# A nanobody against a Bifidobacterium haloacid dehalogenase-like hydrolase

A tryptophan on a loop, directly after an aspartate and a glutamate, is the landmark of this site on a haloacid dehalogenase-like hydrolase from Bifidobacterium. Nearby runs a helical stretch that mixes charged and nonpolar side chains. The structures and binding effects described here may be plausible, but all are computed and none is measured.

Target sequence: MARYDAVFFDLYGTLIDIRTDEWSQAAWEALRVALNDAGAGYADGDEAKRRFDEELAREMSGHEDDRWYEPEYIPVYQRMLAAHGVDADESTARAIGWVFRHSTTSLFRLYPGVLELLEALGKAGIRTVLVSNAQSSFTRPELALLGLDKALDRILISSEEGTRKPGPKLFELALRREGIDAKRAVMVGNDTTCDIAGAASAGIDGIYLHTEISPESDPDECPQALLSCKGADYGAVLDFVLGRD

Starting nanobody: EVQLVESGGGLVQPGGSLRLSCAASGRITDNTPMAWYRQAPGKGRELVAGILNEDVIRYADSVKGRFTISRDNAKNTLYLQMNSLRPEDTAVYYCAASPSWYLVMYNTDDDDYLYWGQGTLVTVSS

Structure prediction before any mutation:
């Protein structure tokens, strides 16, 4: 008898080994070029970045009292184009966001063993649910490129849901959509605050993976987690979930 | 590549004033969102004020009207002018920066992209 009916997963630093640099001037220049290819007239990457941040601040307006609010960047790209007379659909805005994201990225791969873990959980009748703080225009293409969109049973992205970890709402939404009690789910993540403490605030057990992407201040072992692993030890995760420890 | 160094903390009586400074270097430009956060003993870090530019500034309700955030682009330095100080303002004050306005304004506990200084202690006590 497995300990859980569902495993909730963090994405970056838990399933995906990734390196991004949003400070990159080249990435903001790539955003400018993409906007201008769509009909805008931004002079340089610095102007594009300044306008992005201003339109994002406008998107955040009215949500000041929601500590865990997560904006969607798609309307921001649309308003940046509208400022230059371009009426862009969602598809165009998503493509522009992806150009920026791709330009920030220098490493992008699955950790070894991810697909095998997801398959093994599926064969055991255990649901696999992604619960990620992310932007849909970045993350949906990434999931598709790595085959995770077909390997996972359910995908929750904070920007699509308007709320982020460590707030309890995203976890509670995952439980409601799966139709399970909190005690029948376990959260696997690499962030002691965002994943482990966040899940605990919704009554969900935690398994901690200390990876290279874990926050620098996070310890090798998380006392609040039921299991702490060095790196992405999916064998240990599987054994624990199946009750083989 | 990003370095933030705070200064200007100290002991001050209620009703007094202090000016905090944060010297920035590396990738930080006049286009970089920046903020002051503070952490009182036994509490989490909380936003005090954030600045994108002179037209986009945000203050926590608890400091509005008493604190002023500003930046000197020529010196690449962020300031926090703190007036009418109260005992509840006692905290370690941190300078923060990110390429993203969202992360600067709403990232209290949960993002790898926010850079922090070492902090400077402000004590408001008679």
């Amino acid at each position: 008898m497995a300990r859980y009916d569902a495993v909730f997963f963090d994405l970056y630093g838990t399933l995906i080994d990734i390196r991004t640099d949003e400070w990159s001037q080249a990435a903001w220049e790539a955003l400018r070029v993409a906007l201008n290819d769509a009909g805008a007239g931004y002079a340089d990457g610095d102007e594009a970045k300044r306008r992005f941040d201003e339109e994002l601040a406008r998107e955040m307006s009215g949500h000041e009292d929601d500590r865990w609010y997560e904006p969607e960047y798609i309307p921001v790209y649309q308003r940046m184009l509208a400022a230059h007379g371009v009426d862009a659909d969602e598809s165009t805005a998503r493509a522009i966001g992806w150009v920026f994201r791709h330009s920030t990225t220098s490493l992008f791969r699955l950790y070894p063993g991810v697909l095998e873990l997801l398959e093994a959980l599926g064969k055991a009748g255990i649901r696999t649910v992604l619960v990620s703080n992310a932007q849909s225009s970045f993350t949906r293409p990434e999931l598709a490129l790595l085959g995770l969109d077909k390997a996972l049973d359910r995908i929750l992205i904070s920007s699509e849901e308007g709320t982020r970890k460590p707030g309890p709402k995203l976890f509670e939404l995952a439980l409601r959509r799966e139709g399970i009690d909190a005690k029948r789910a376990v959260m696997v993540g690499n962030d002691t605050t965002c994943d482990i403490a966040g899940a605990a605030s919704a009554g969900i057990d935690g398994i901690y993976l200390h990876t290279e992407i874990s926050p620098e201040s996070d310890p090798d072992e998380c006392p609040q987690a039921l299991l702490s692993c060095k790196g992405a030890d999916y064998g240990a995760v599987l054994d624990f979930v199946l009750g083989r420890d | 590549e990003v370095q933030l160094v705070e200064s200007g903390g100290g002991l001050v009586q209620p009703g007094g004033s202090l000016r905090l400074s944060c010297a920035a270097s590396g990738r930080i430009t006049d286009n970089t969102p920046m903020a002051w956060y503070r952490q009182a003993p036994g509490k989490g870090r909380e936003l005090v004020a954030g600045i994108l530019n002179e037209d986009v500034i945000r203050y926590a309700d608890s400091v509005k009207g008493r604190f002023t955030i500003s930046r000197d682009n020529a010196k690449n330095t962020l300031y926090l002018q703190m007036n009418s100080l109260r005992p509840e303002d006692t905290a370690v004050y941190y300078c923060a920066a990110s390429p993203s306005w969202y992360l600067v304004m709403y990232n209290t506990d949960d993002d790898d992209y926010l850079y922090w200084g070492q902090g400077t202690l402000v004590t408001v006590s008679s």

At the start, that tryptophan, target Trp23, is surrounded by binder Val2, Arg27, Thr32, Pro99 and Tyr115. The nanobody's binding loops, CDR1, CDR2 and CDR3, also meet the target's helical stretch from Asp46 to Met60. Each design makes substitutions in the parent, the best-ranked nanobody up to that point.

## Around target Trp23

The first design changes Arg27 to Glu in CDR1, where the arginine forms a salt bridge with target Asp21 and rests against Trp23. Predicted affinity is much lower. No reliable binding arrangement emerges, but a likely cause is that the charge reversal puts a carboxylate beside an already acidic loop.

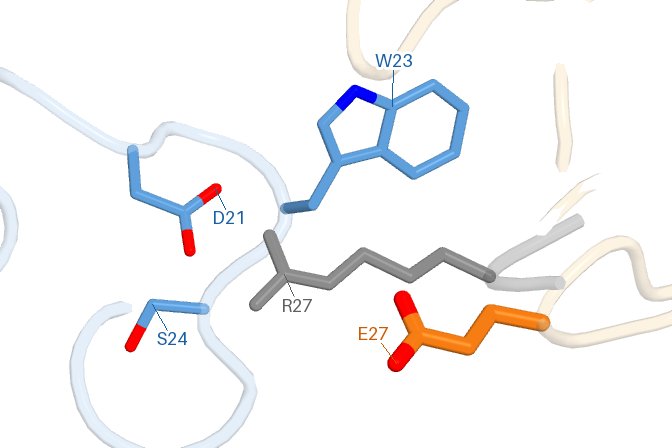
Arg27 to Glu, with the old side chain gray, the new one orange, and target Asp21, Trp23 and Ser24 blue. Dashes in these pictures mark polar contacts in a single prediction; the text goes by what most predictions agree on, which may be fewer bonds.

Thr32 to Val and Pro33 to Leu in CDR1 come together with Tyr115 to Thr in CDR3. The threonine and tyrosine both lie against target Trp23, while the proline only grazes target Lys49 and Asp53. This design ranks far worse and cannot be placed with confidence. Losing an aromatic neighbour of the tryptophan could be responsible, as could losing the proline's restraint on the loop.

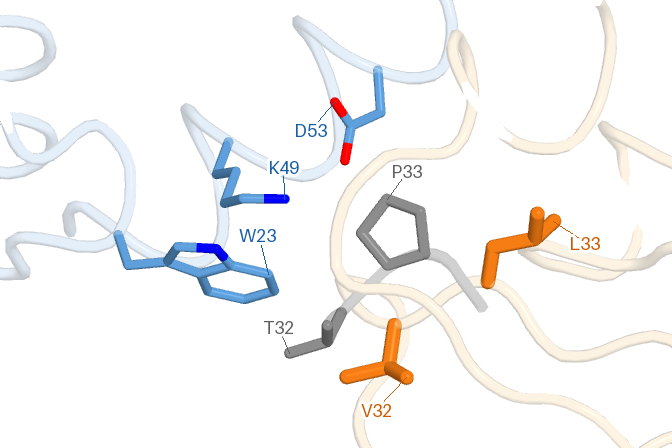
Thr32 to Val and Pro33 to Leu, near target Trp23, Lys49 and Asp53.

## Between the acidic loop and the helix

Pro99 to His alters a CDR3 residue that sits against target Glu22 and Trp23 and hydrogen-bonds through its backbone to target Lys49. The result is predicted to bind much more weakly. Its contacts are uncertain; histidine may be too bulky here, and it frees a backbone that proline holds in shape.

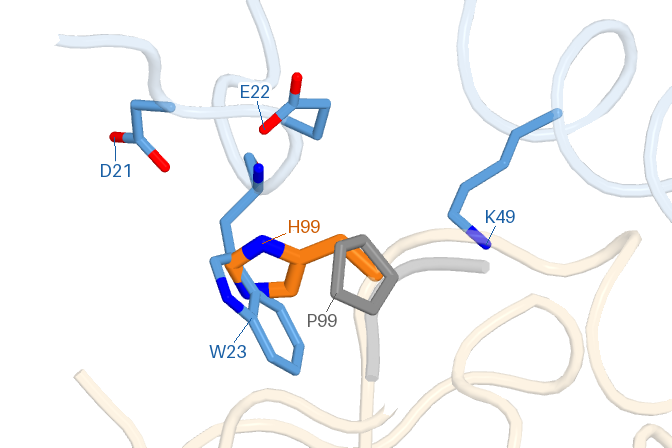
Pro99 to His, overlaid on the parent's pose, with target Asp21, Glu22, Trp23 and Lys49.

In CDR2, Leu52 to Gly removes a side chain that lies along target Asp53 and Glu54. The design ranks far below the parent, with no trustworthy pose. Even acidic residues offer carbon atoms for packing, so glycine probably leaves useful surface uncovered while also loosening the loop.

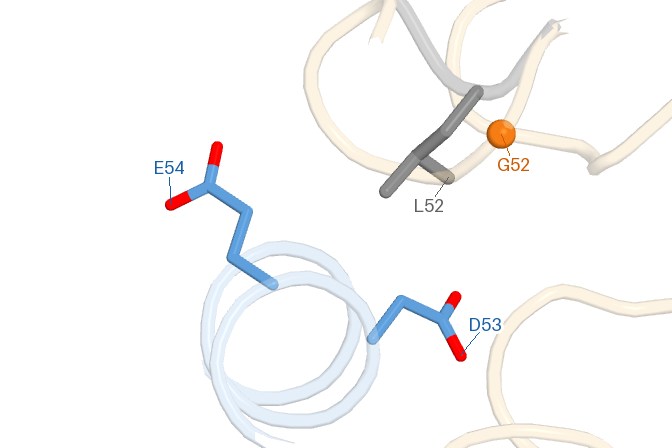
Leu52 to Gly, overlaid on the parent's pose, with target Asp53 and Glu54.

Pro99 to Arg places a positive charge where the proline meets target Glu22, Trp23 and Lys49. Predicted affinity falls steeply, and the geometry of the complex is unresolved. Arginine could in principle pair with the glutamate, but this result and the histidine one both suggest that compactness and rigidity matter more here.

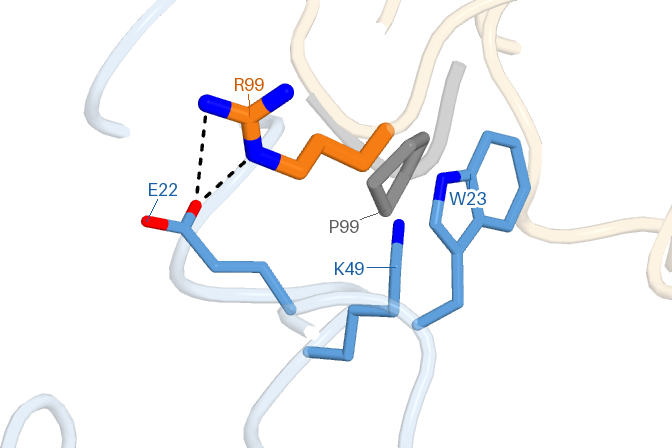
Pro99 to Arg beside target Glu22, Trp23 and Lys49.

## CDR1 and the patch around target Glu70

The next design combines Arg27 to Phe, Arg58 to Tyr, Tyr102 to Arg and Thr108 to Arg. Binder Arg27 pairs with target Asp21, Arg58 in CDR2 brushes target Glu64, and Thr108 in CDR3 has no lasting contact. Binder Tyr102, also in CDR3, nestles among target Met60, Glu70, Pro71 and Arg164, with hydrogen bonds to Glu70, Arg164 and the Tyr69 backbone. The combination ranks far worse, and no dependable contacts can be read from it. Plausible costs are the lost salt bridge and a new positive charge near target Arg164.

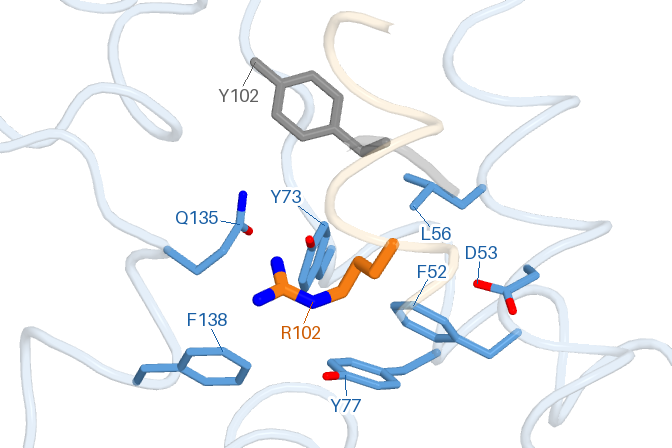
Tyr102 to Arg, overlaid on the parent's pose, with target residues including Phe52, Asp53, Leu56 and Tyr73.

Arg27 to Gln and Tyr102 to Ser change the same residues facing target Asp21 and Glu70, now alongside Asp111 to Leu and Tyr113 to Trp in CDR3. Binder Asp111 has no regular partner, whereas Tyr113 hydrogen-bonds to target Thr20 and leans on Glu22. Binding is predicted to be much weaker, and the placement is unreliable. Glutamine cannot form a salt bridge and serine cannot fill a tyrosine's space, though either explanation remains an inference.

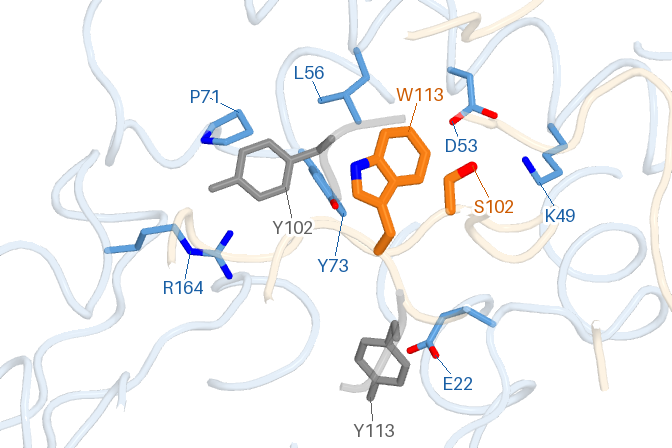
Tyr102 to Ser and Tyr113 to Trp, overlaid on the parent's pose, with target residues including Glu22, Pro71, Tyr73 and Arg164.

Another design makes Pro33 to Gln, Tyr102 to Thr and Asp110 to Asn. Compared with the tyrosine's close fit around target Glu70, the other contacts are faint: the proline skims target Lys49 and Asp53, and the CDR3 aspartate skims target Trp68, Pro166, Asp191 and Cys194. Predicted affinity is far lower, with no convincing arrangement to inspect. Threonine may be too short to reach the patch, and CDR1 may miss its proline.

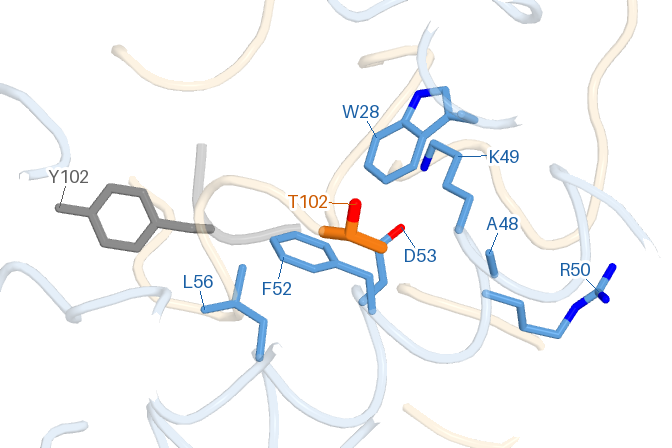
Tyr102 to Thr, overlaid on the parent's pose, with target residues including Trp28, Lys49, Phe52 and Leu56.

Arg27 to Tyr, Asn31 to Asp, Val56 to Tyr and Pro99 to Arg span all three binding loops. The arginine and proline meet the target's Trp23 loop, and the CDR2 valine lightly touches target Ala57. Binder Asn31 hydrogen-bonds to the backbone of target Asp46, uses its own backbone to bond to target Lys49, and lies against target Arg50. The design ranks much worse and yields no credible pose, so the starting nanobody remains the parent. Pro99 to Arg is damaging alone and may be explanation enough, which leaves the other substitutions unjudged.

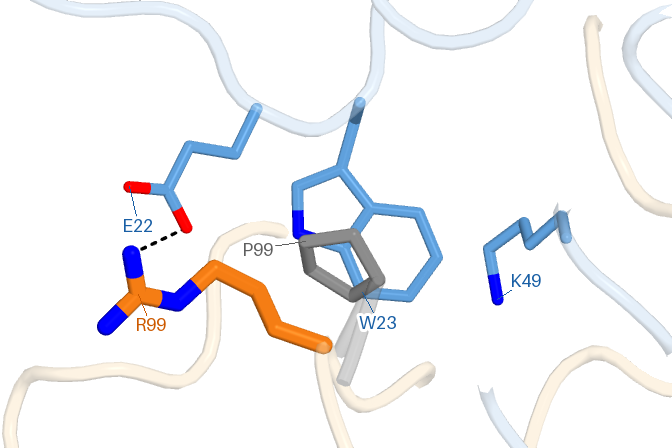
Pro99 to Arg in the combined design, with target Glu22, Trp23 and Lys49.

## CDR3 at target Thr20, Glu22 and Arg67

Tyr106 to Gln, Asp109 to Phe and Tyr113 to Lys all fall in CDR3. In the parent, Tyr106 rests on target Met60, Asp109 forms a salt bridge with target Arg67, and Tyr113 meets target Thr20 and Glu22. Predicted affinity is higher, and all three substitutions are carried forward.

Binder Lys113 hydrogen-bonds to the side chain and backbone of target Thr20, lies along target Glu22 in a salt bridge, and bonds through its own backbone to target Trp23. Binder Gln106 only grazes target Arg164, and Phe109 finds no stable partner. Elsewhere, binder Trp101 gains a backbone hydrogen bond to target Asp53, while the binder loses its Arg27 salt bridge, the Asn31 bond to target Lys49 and the Tyr102 packing against target Met60. The lysine's match to the acidic loop looks like the main benefit, but this design does not isolate it.

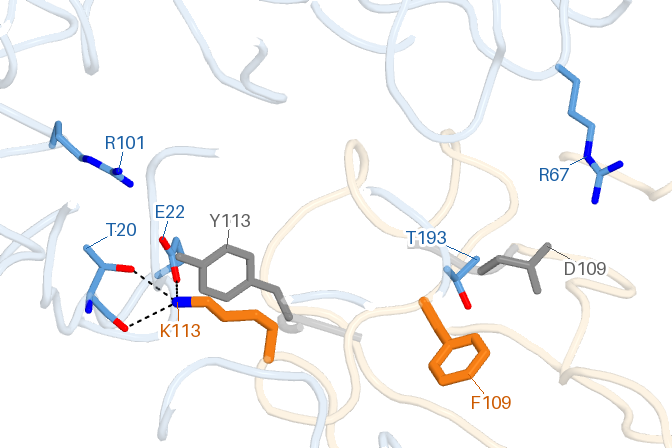
Tyr113 to Lys and Asp109 to Phe, with target Thr20, Glu22, Arg67, Arg101 and Thr193.

Lys113 to Tyr restores the original residue where the lysine engages target Thr20, Glu22 and Trp23. This design is predicted to bind far more weakly than its parent. The tyrosine makes only glancing contact with target Trp23, although binder Arg27 regains its salt bridge and Tyr102 settles against target Leu56 and Met60. The single substitution shows that lysine matters in this background, probably through its charge and hydrogen bonds, and it stays.

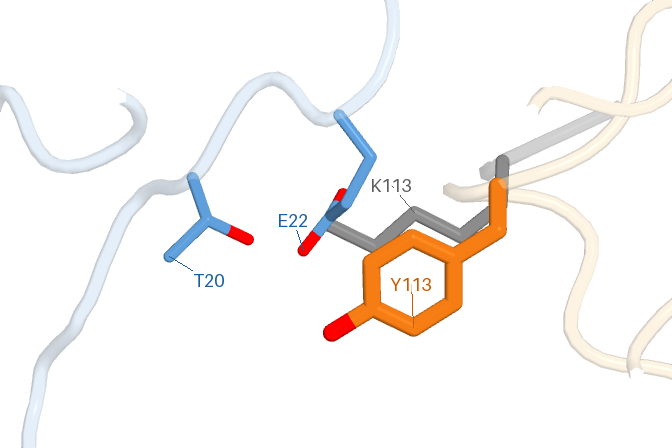
Lys113 to Tyr beside target Thr20 and Glu22.

## CDR3 from target Trp23 to Leu56

Ser98 to Gly, Ser100 to Thr, Trp101 to Gly and Lys113 to His are made together. The serines lightly touch target Trp23 and Asp53, respectively. The tryptophan covers target Asp53 and Ala57, and the lysine holds the acidic loop. The design ranks far worse and is set aside.

The nanobody adopts a different pose, with Thr100 against target Met60, the Gly101 backbone bonded to target Tyr73, His113 on target Trp23, and Gly98 without a consistent contact. Loss of the lysine's network and the tryptophan's broad ring is a likely cause.

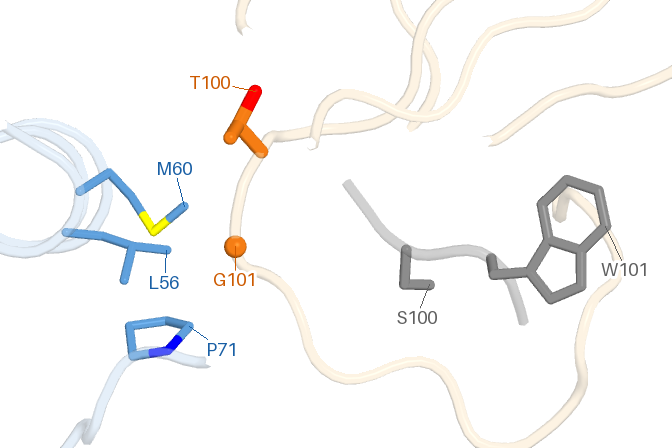
Trp101 to Gly and Ser100 to Thr, with the parent overlaid on the new pose, near target Leu56, Met60 and Pro71.

Ser98 to Gly is then made alone, removing a side chain at the fringe of target Trp23. It ranks better and becomes the parent. Glycine touches the tryptophan just as lightly, so local contacts do not explain the gain. Binder Asn31 recovers its bond to target Lys49, Trp101 reaches target Leu56 and Phe109 meets target Pro166, while binder Met105 leaves target Met60. Glycine's backbone freedom may let CDR3 settle more comfortably.

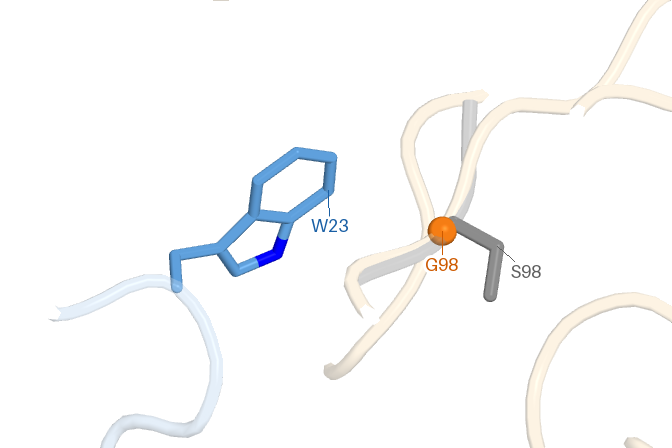
Ser98 to Gly next to target Trp23.

Ser100 to Thr, Tyr102 to Leu, Asp111 to Asn and Leu114 to Val follow, all in CDR3. In this parent, the serine brushes target Asp53, and the tyrosine hydrogen-bonds to target Glu70 while lying against it and Pro71. The aspartate grazes target Ser217, and Leu114 has no persistent contact. The design is predicted to bind more tightly, and its substitutions are kept.

Binder Thr100 now tucks against target Trp28 and Phe52, and Leu102 fits among target Leu56, Met60, Pro71 and Tyr73. Binder Asn111 and Val114 make no sustained contact. The Arg27 salt bridge returns, and binder Gln106 takes up hydrogen bonding to target Glu70. Better nonpolar packing is a reasonable explanation, though no substitution can be credited alone. Leucine supplies hydrophobic bulk that the arginine, serine and threonine tried at position 102 do not match.

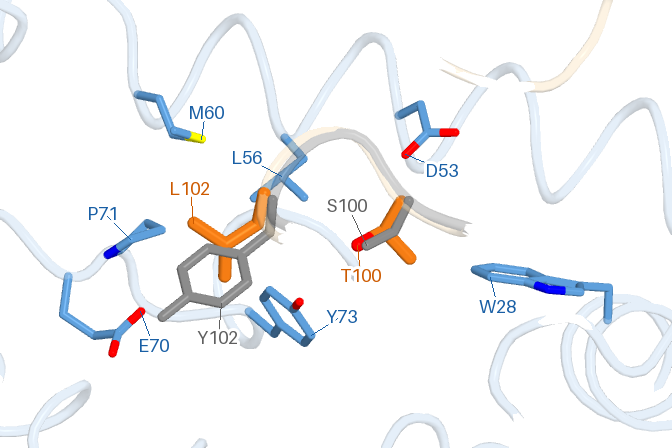
Tyr102 to Leu and Ser100 to Thr, with target residues including Trp28, Leu56, Met60, Pro71 and Tyr73.

## The whole interface

That last design is the best overall and ranks far better than the start, with a confidently predicted interface. Its new residues are Gly98, Thr100, Leu102, Gln106, Phe109, Asn111, Lys113 and Val114.

Final nanobody: EVQLVESGGGLVQPGGSLRLSCAASGRITDNTPMAWYRQAPGKGRELVAGILNEDVIRYADSVKGRFTISRDNAKNTLYLQMNSLRPEDTAVYYCAAGPTWLLVMQNTFDNDKVYWGQGTLVTVSS

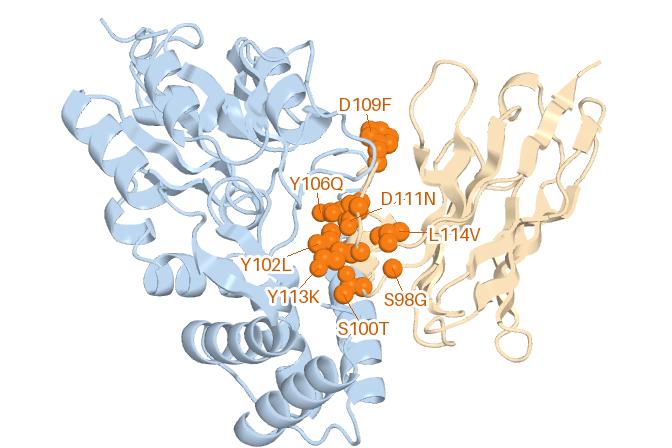
The final complex, with the target pale blue, the binder pale orange, and side chains that differ from the start as orange spheres.

At the target's acidic loop, the predictions favor positive side chains: binder Lys113 for target Thr20 and Glu22, and binder Arg27 near target Asp21. They favor keeping target Trp23 enclosed by binder Arg27, Thr32, Pro99 and Tyr115, with a flexible Gly98 next to the rigid proline.

Along the helical stretch, the favored binder offers nonpolar surface from Leu52, Thr100, Trp101 and Leu102, bordered by hydrogen bonds from Asn31, Asn53 and Gln106. Support is firmest for binder positions 27, 52, 98, 99 and 113, which are tested singly; the rest relies on combined substitutions or modelled contacts. In the binder, the predictions argue against a negative charge at 27, stripping the side chain from 52, bulky replacements for Pro99 and a return to tyrosine at 113, and more tentatively against small polar or positive residues at 102.